# Mutating a nanobody against a Clostridium TipAS domain

The target is a TipAS antibiotic-recognition domain-containing protein from Clostridium.

Target sequence: MCPLLYTNTNNKEKWGDINQETSEIFKGFAELRNSDPGSEEVQELVRRWQKYITDNFYTCTNEILSGLGLMYVEDERFKENLDKNGEGTAKLMAEAIKIYCSK

Starting nanobody, numbered sequentially along the chain: QVQLQESGGGLEQAGDSLRLSCAASGLTSSINGMGWFRQAPGKEREFVAYINSDGSKTYYTNSVKGRFTISRDNAKNTVYLQMNSLKPEDTAVYYCARQRPPGYIDDEDYYDYWGQGTQVTVSS

All structures and binding effects here were computed, not measured.

## Trial 1: G103I and D112W

In the nanobody's CDR3, G103 grazed target N19, T22, W49 and F57, while D112 brushed target R77. The predicted interaction suffered badly, and no reliable pose emerged. Isoleucine may have crowded a spot suited to glycine, but the mutations were not separated.

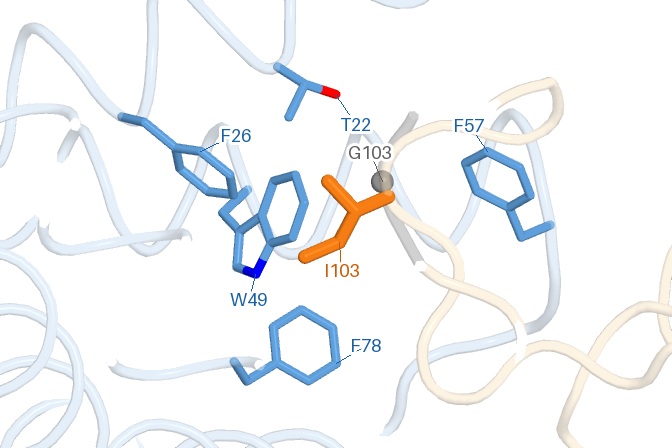
G103I by target T22, W49 and F57, with the old side chain gray, the new one orange and target residues blue. Throughout, dashed lines are the polar contacts of just the one model drawn; the text goes by what most predictions agree on, which may be fewer bonds.

## Trial 2: Y59T

Y59, in CDR2, rested against target I18. When Y59T was modeled, the complex was strongly destabilized and could not be placed with confidence. Threonine was perhaps too short to cover that hydrophobic side chain.

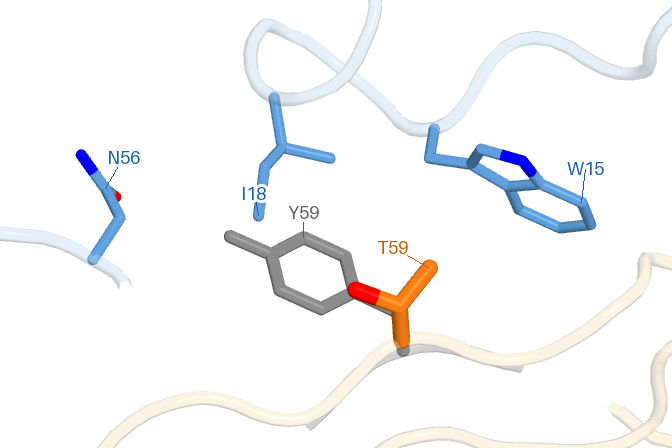
Y59T overlaid on the earlier pose, near target W15, I18 and N56.

## Trial 3: D107F and Y110M

In CDR3, D107 had no consistent partner, and Y110 skimmed target F26, F78 and N81. Together the mutations sharply reduced predicted binding, leaving no trustworthy pose. Such faint original contacts did not explain the loss.

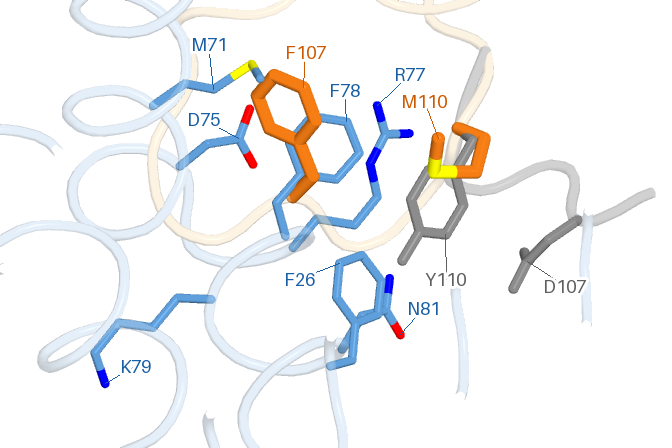
Y110M and D107F overlaid on the earlier pose, near target F26, F78 and N81.

## Trial 4: S53F and D109W

CDR2's S53 hydrogen-bonded to the target's F57 backbone and touched its Y58. CDR3's D109 lay against target R77 and hydrogen-bonded to N81. The variant was predicted to be far looser than the incumbent, the best design so far. Its pose was uncertain, and either bulky aromatic could have disrupted a polar contact.

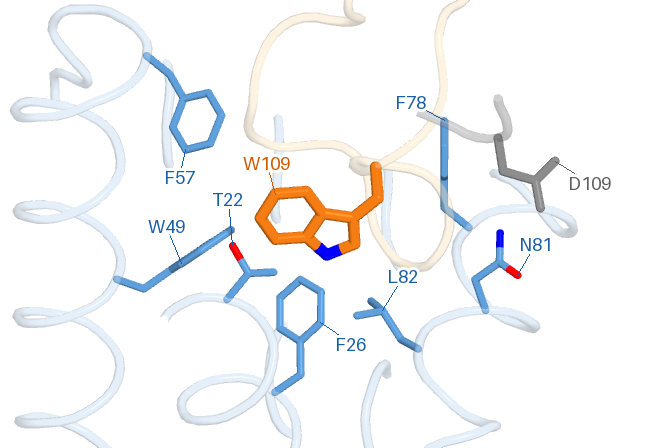
D109W overlaid on the earlier pose, near target F26, F78 and N81.

## Trial 5: G103E and Y111N

G103 sat lightly against target N19, T22, W49 and F57, and its CDR3 neighbor Y111 just reached target R77. Predicted binding deteriorated severely, with no dependable pose. Both G103 replacements had now fared poorly, suggesting little room there, although neither came alone.

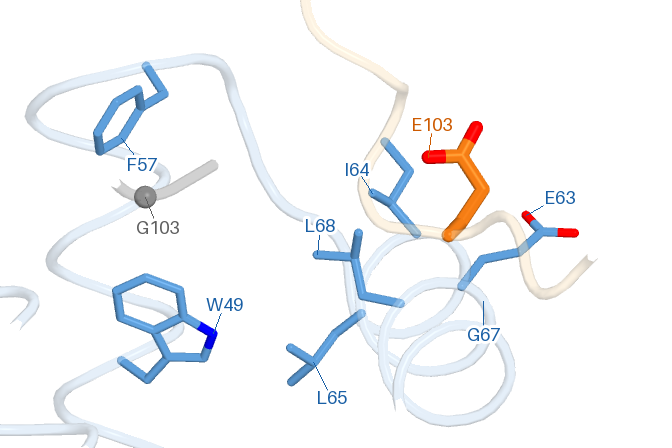
G103E overlaid on the earlier pose, near target W49, F57 and L68.

## Trial 6: R100W and D112W

CDR3's R100 leaned on target M71, and D112 grazed target R77. The modeled interaction was essentially unaffected, so the incumbent stayed. W100 met target Y58 and L68, and W112 met R77 and F78, while nanobody D109 lost its packing against target N81. Gains and losses may have canceled. Tolerance of D112W here also pointed to G103I as the problem in trial 1.

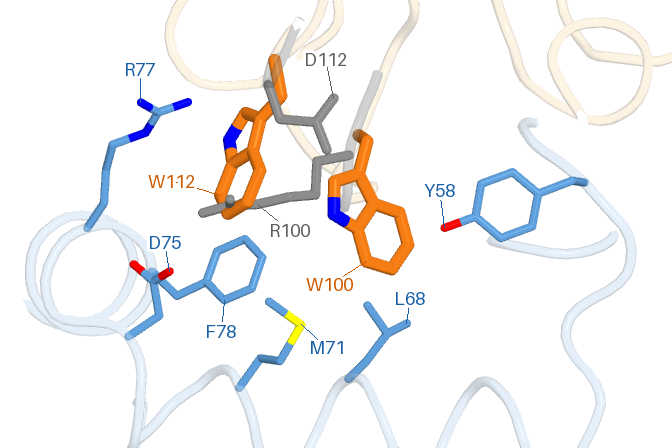
R100W and D112W among target Y58, L68, R77 and F78.

## Trial 7: S53R and Y59R

S53 bonded to the target's F57 backbone, and Y59 covered target I18. With both arginines modeled, stability hardly changed, and the incumbent remained. R53 kept the backbone-to-backbone bond, which needs no particular side chain, and still touched target Y58. R59 only brushed target W15, so I18 coverage alone could not explain trial 2. Length may have mattered, or R53 may have compensated.

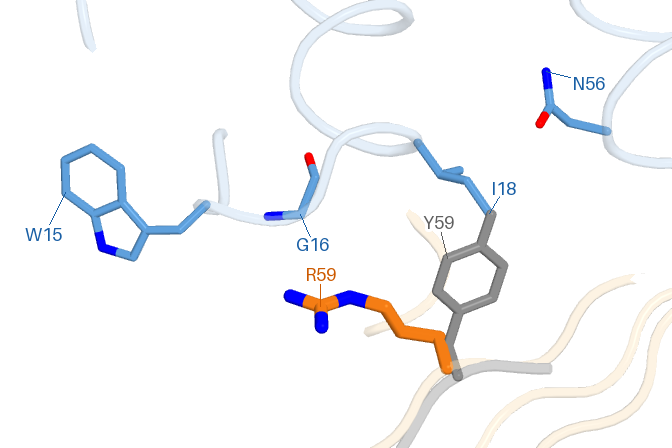
Y59R near target W15, I18 and N56.

## Trial 8: D106P and D107E

CDR3's D106 contacted target W15 and hydrogen-bonded to N19, whereas D107 had no steady partner. The pair cut predicted binding drastically and gave no credible pose. Proline seemed the likelier cause, since it removes the carboxylate and constrains the backbone, but it was not isolated.

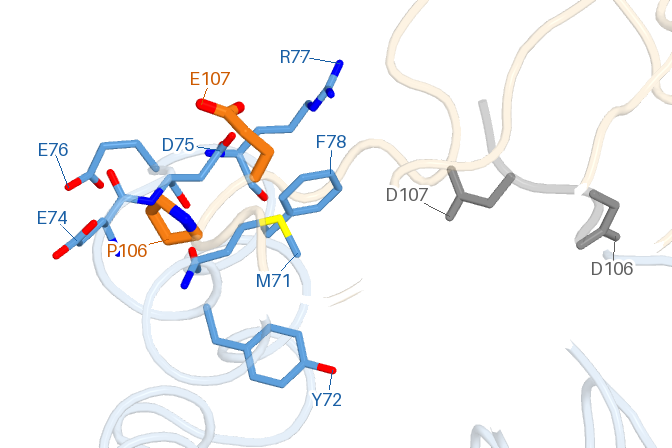
D106P and D107E overlaid on the earlier pose, with target D75, R77 and F78.

## Trial 9: R100I and D106K

R100 touched target M71, and D106 engaged target W15 and N19. This variant was probably much looser than the incumbent, as the prediction found no convincing pose. Position 100 had accepted tryptophan, so suspicion fell on losing D106 again, though branched isoleucine could have contributed.

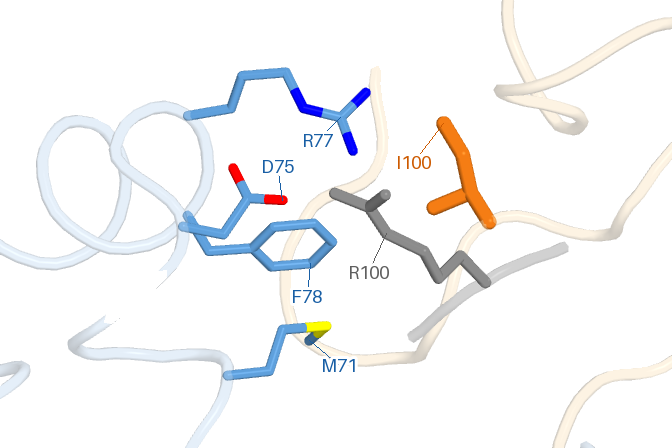
R100I near target M71, D75, R77 and F78.

## Trial 10: Q99M and P101A

In CDR3, Q99 lay against target F57, and P101 against target M71 and F78. Predicted binding improved, and this variant became the incumbent. Both new residues kept the same partners. Elsewhere, nanobody D107 and Y110 gained hydrogen bonds to target N81, and Y110 settled onto target F78, although D109 lost its N81 packing. Removing proline may have let the loop relax, but the mutations came together.

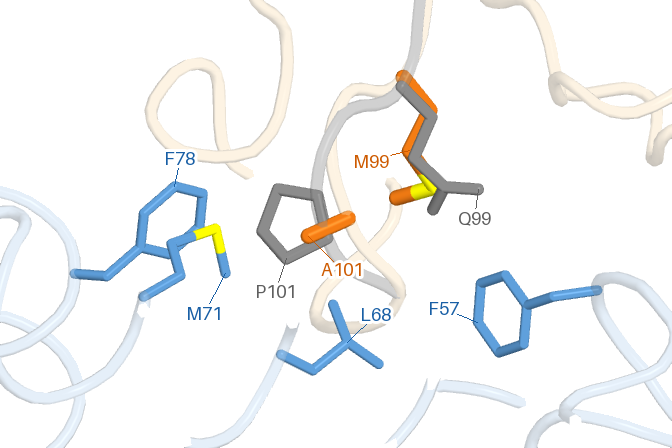
P101A and Q99M beside target F57, M71 and F78.

## Trial 11: Y59S and P102Y

Y59 touched target I18, while CDR3's P102 nestled among target W49, I53, F57, Y58 and L68. The predicted interaction suffered, and both mutations were dropped. S59 had no steady contact. Y102 reached target F26, M71, Y72 and F78, hydrogen-bonding to Y72, but nanobody A101 lost target M71 and F78, and nanobody I105 lost target F57. The large ring may have displaced its neighbors, and a short residue at 59 may have hurt again.

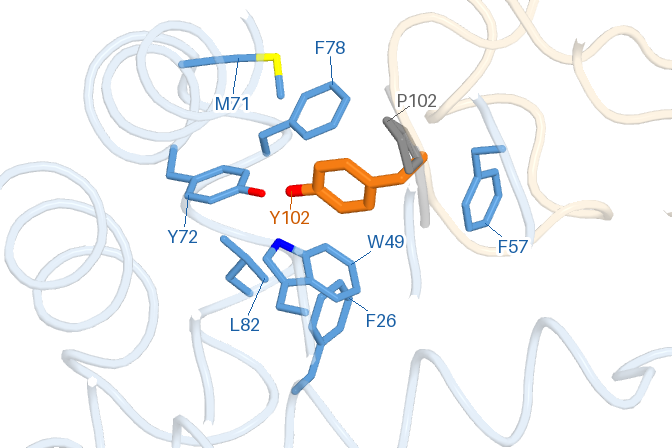
P102Y among target F26, W49, F57, Y72 and F78.

## Trial 12: S53G

The incumbent's S53 hydrogen-bonded to the target's F57 backbone. When S53G was modeled, the complex was about as stable, so serine stayed. Glycine bonded to F57 through its own backbone, suggesting the hydroxyl was dispensable. Nanobody D107 and Y110 lost their bonds to target N81 at no evident cost.

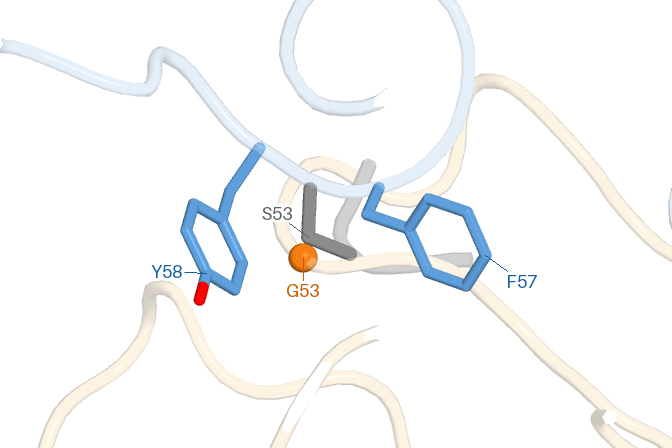
S53G beside target F57 and Y58.

## Trial 13: S53G and R100K

S53 bonded to target F57. R100 now formed a salt bridge with target D75 and touched F78, but sat near the like charge of target R77. The pair boosted predicted binding and gave a new incumbent. G53 only grazed F57, while K100 kept arginine's contacts. Because S53G alone had been neutral, lysine probably drove the gain. The contacts did not show why, though its smaller charged group might fit better between D75 and R77.

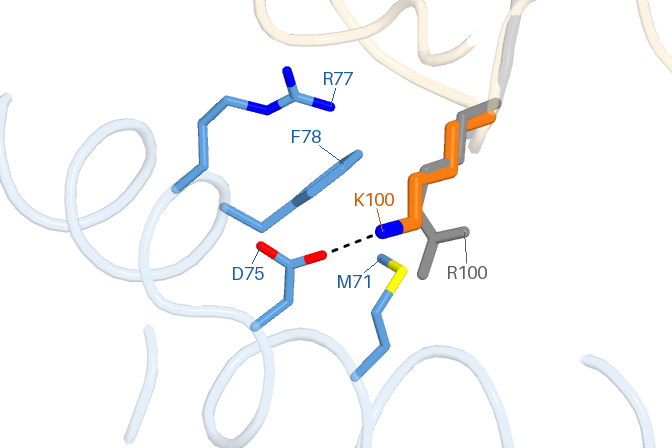
R100K near target D75, R77 and F78.

## Trial 14: N52D

N52, in CDR2, rested on target F57. N52D was predicted to be far looser than the incumbent and was discarded. D52 left F57 and merely brushed target N56. Nanobody I31 also lost target Y58, and D109 lost a backbone bond to target R77. The two side chains are similar in shape, so charge beside an aromatic ring was the likely problem.

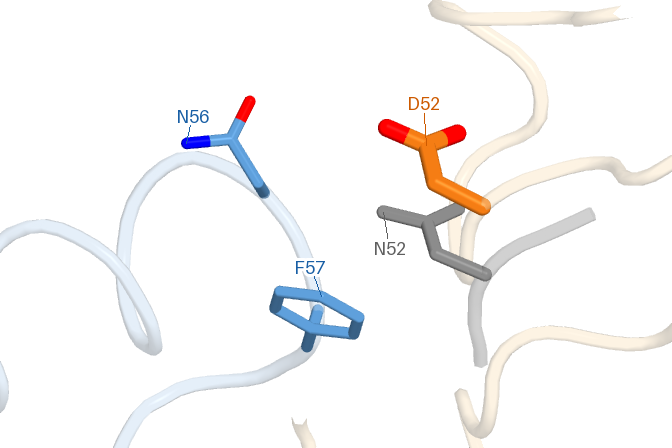
N52D beside target N56 and F57.

## Trial 15: Y104S and I105V

CDR3's Y104 lay along a target helix at N19, T22, S23 and F26. I105 touched target I18 and F57, with a backbone bond to N19. Predicted binding deteriorated greatly. S104 only skimmed N19 and T22, V105 lost F57, and nanobody D109 lost contacts with target R77 and N81. Shrinking both side chains probably left too little surface buried.

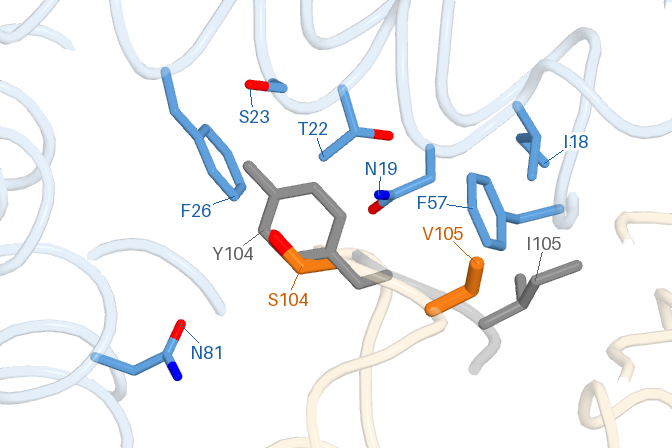
Y104S and I105V near target I18, N19, T22, F26 and F57.

## Trial 16: Y59W and Y104E

Y59 touched target I18 and now hydrogen-bonded to N56, while Y104 covered the helix from target N19 to F26. The modeled interaction suffered heavily. W59 kept I18 but lost the bond, and E104 made only glancing contact with N19, T22 and S23. As in trial 15, losing the ring against F26 looked costly, although W59 could have shared the blame.

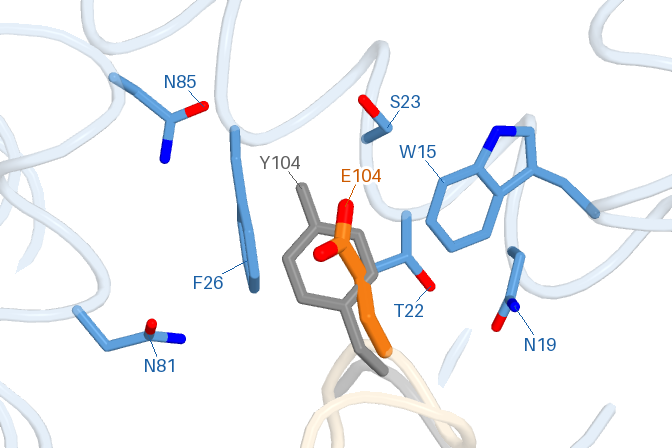
Y104E near target N19, T22, S23 and F26.

## Trial 17: M99Q

M99, carried since trial 10, lay against target F57. When the return to glutamine was modeled, the complex was stabilized, and the mutation was kept. Q99 still touched F57. Nanobody D109 traded its backbone bond to target R77 for a salt bridge, while A101 lost target M71. The gain may therefore have been indirect, and it hinted that P101A had been the useful half of trial 10.

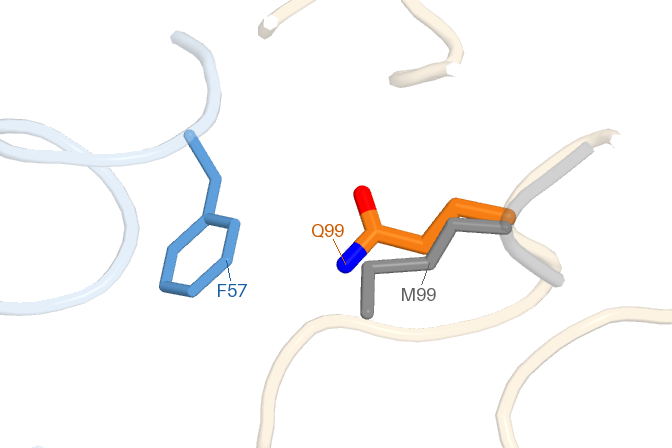
M99Q beside target F57.

## The final design

The trial 17 variant was best overall, with a confidently modeled interface and far better predicted binding than the start. It carried S53G, R100K and P101A.

Final sequence: QVQLQESGGGLEQAGDSLRLSCAASGLTSSINGMGWFRQAPGKEREFVAYINGDGSKTYYTNSVKGRFTISRDNAKNTVYLQMNSLKPEDTAVYYCARQKAPGYIDDEDYYDYWGQGTQVTVSS

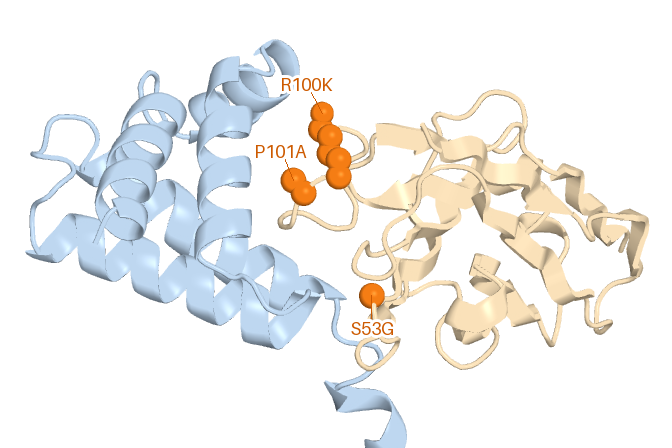
The final complex, with the target pale blue, the nanobody pale orange and mutated side chains as orange spheres.

## What this target wants

The predictions favored a CDR3 that fitted closely against the target's helices. That meant small residues at nanobody positions 101 and 103, compact P102 among target I53, F57, Y58 and L68, aromatic Y104 against T22 and F26, and hydrophobic I105 against W15 and I18.

Around that core, they favored matched polar partners: nanobody K100 with target D75, D106 with N19, D109 with R77, and D107, D109 and Y110 with N81. In CDR2, they favored neutral N52 beside target F57 and a long side chain such as tyrosine at 59, while position 53 accepted glycine, serine or arginine.

The clearest things to avoid were negative charge at 52 and a short residue at 59. Enlarging P102 or G103, or replacing Y104 or D106, also looked unfavorable, though only in paired mutations.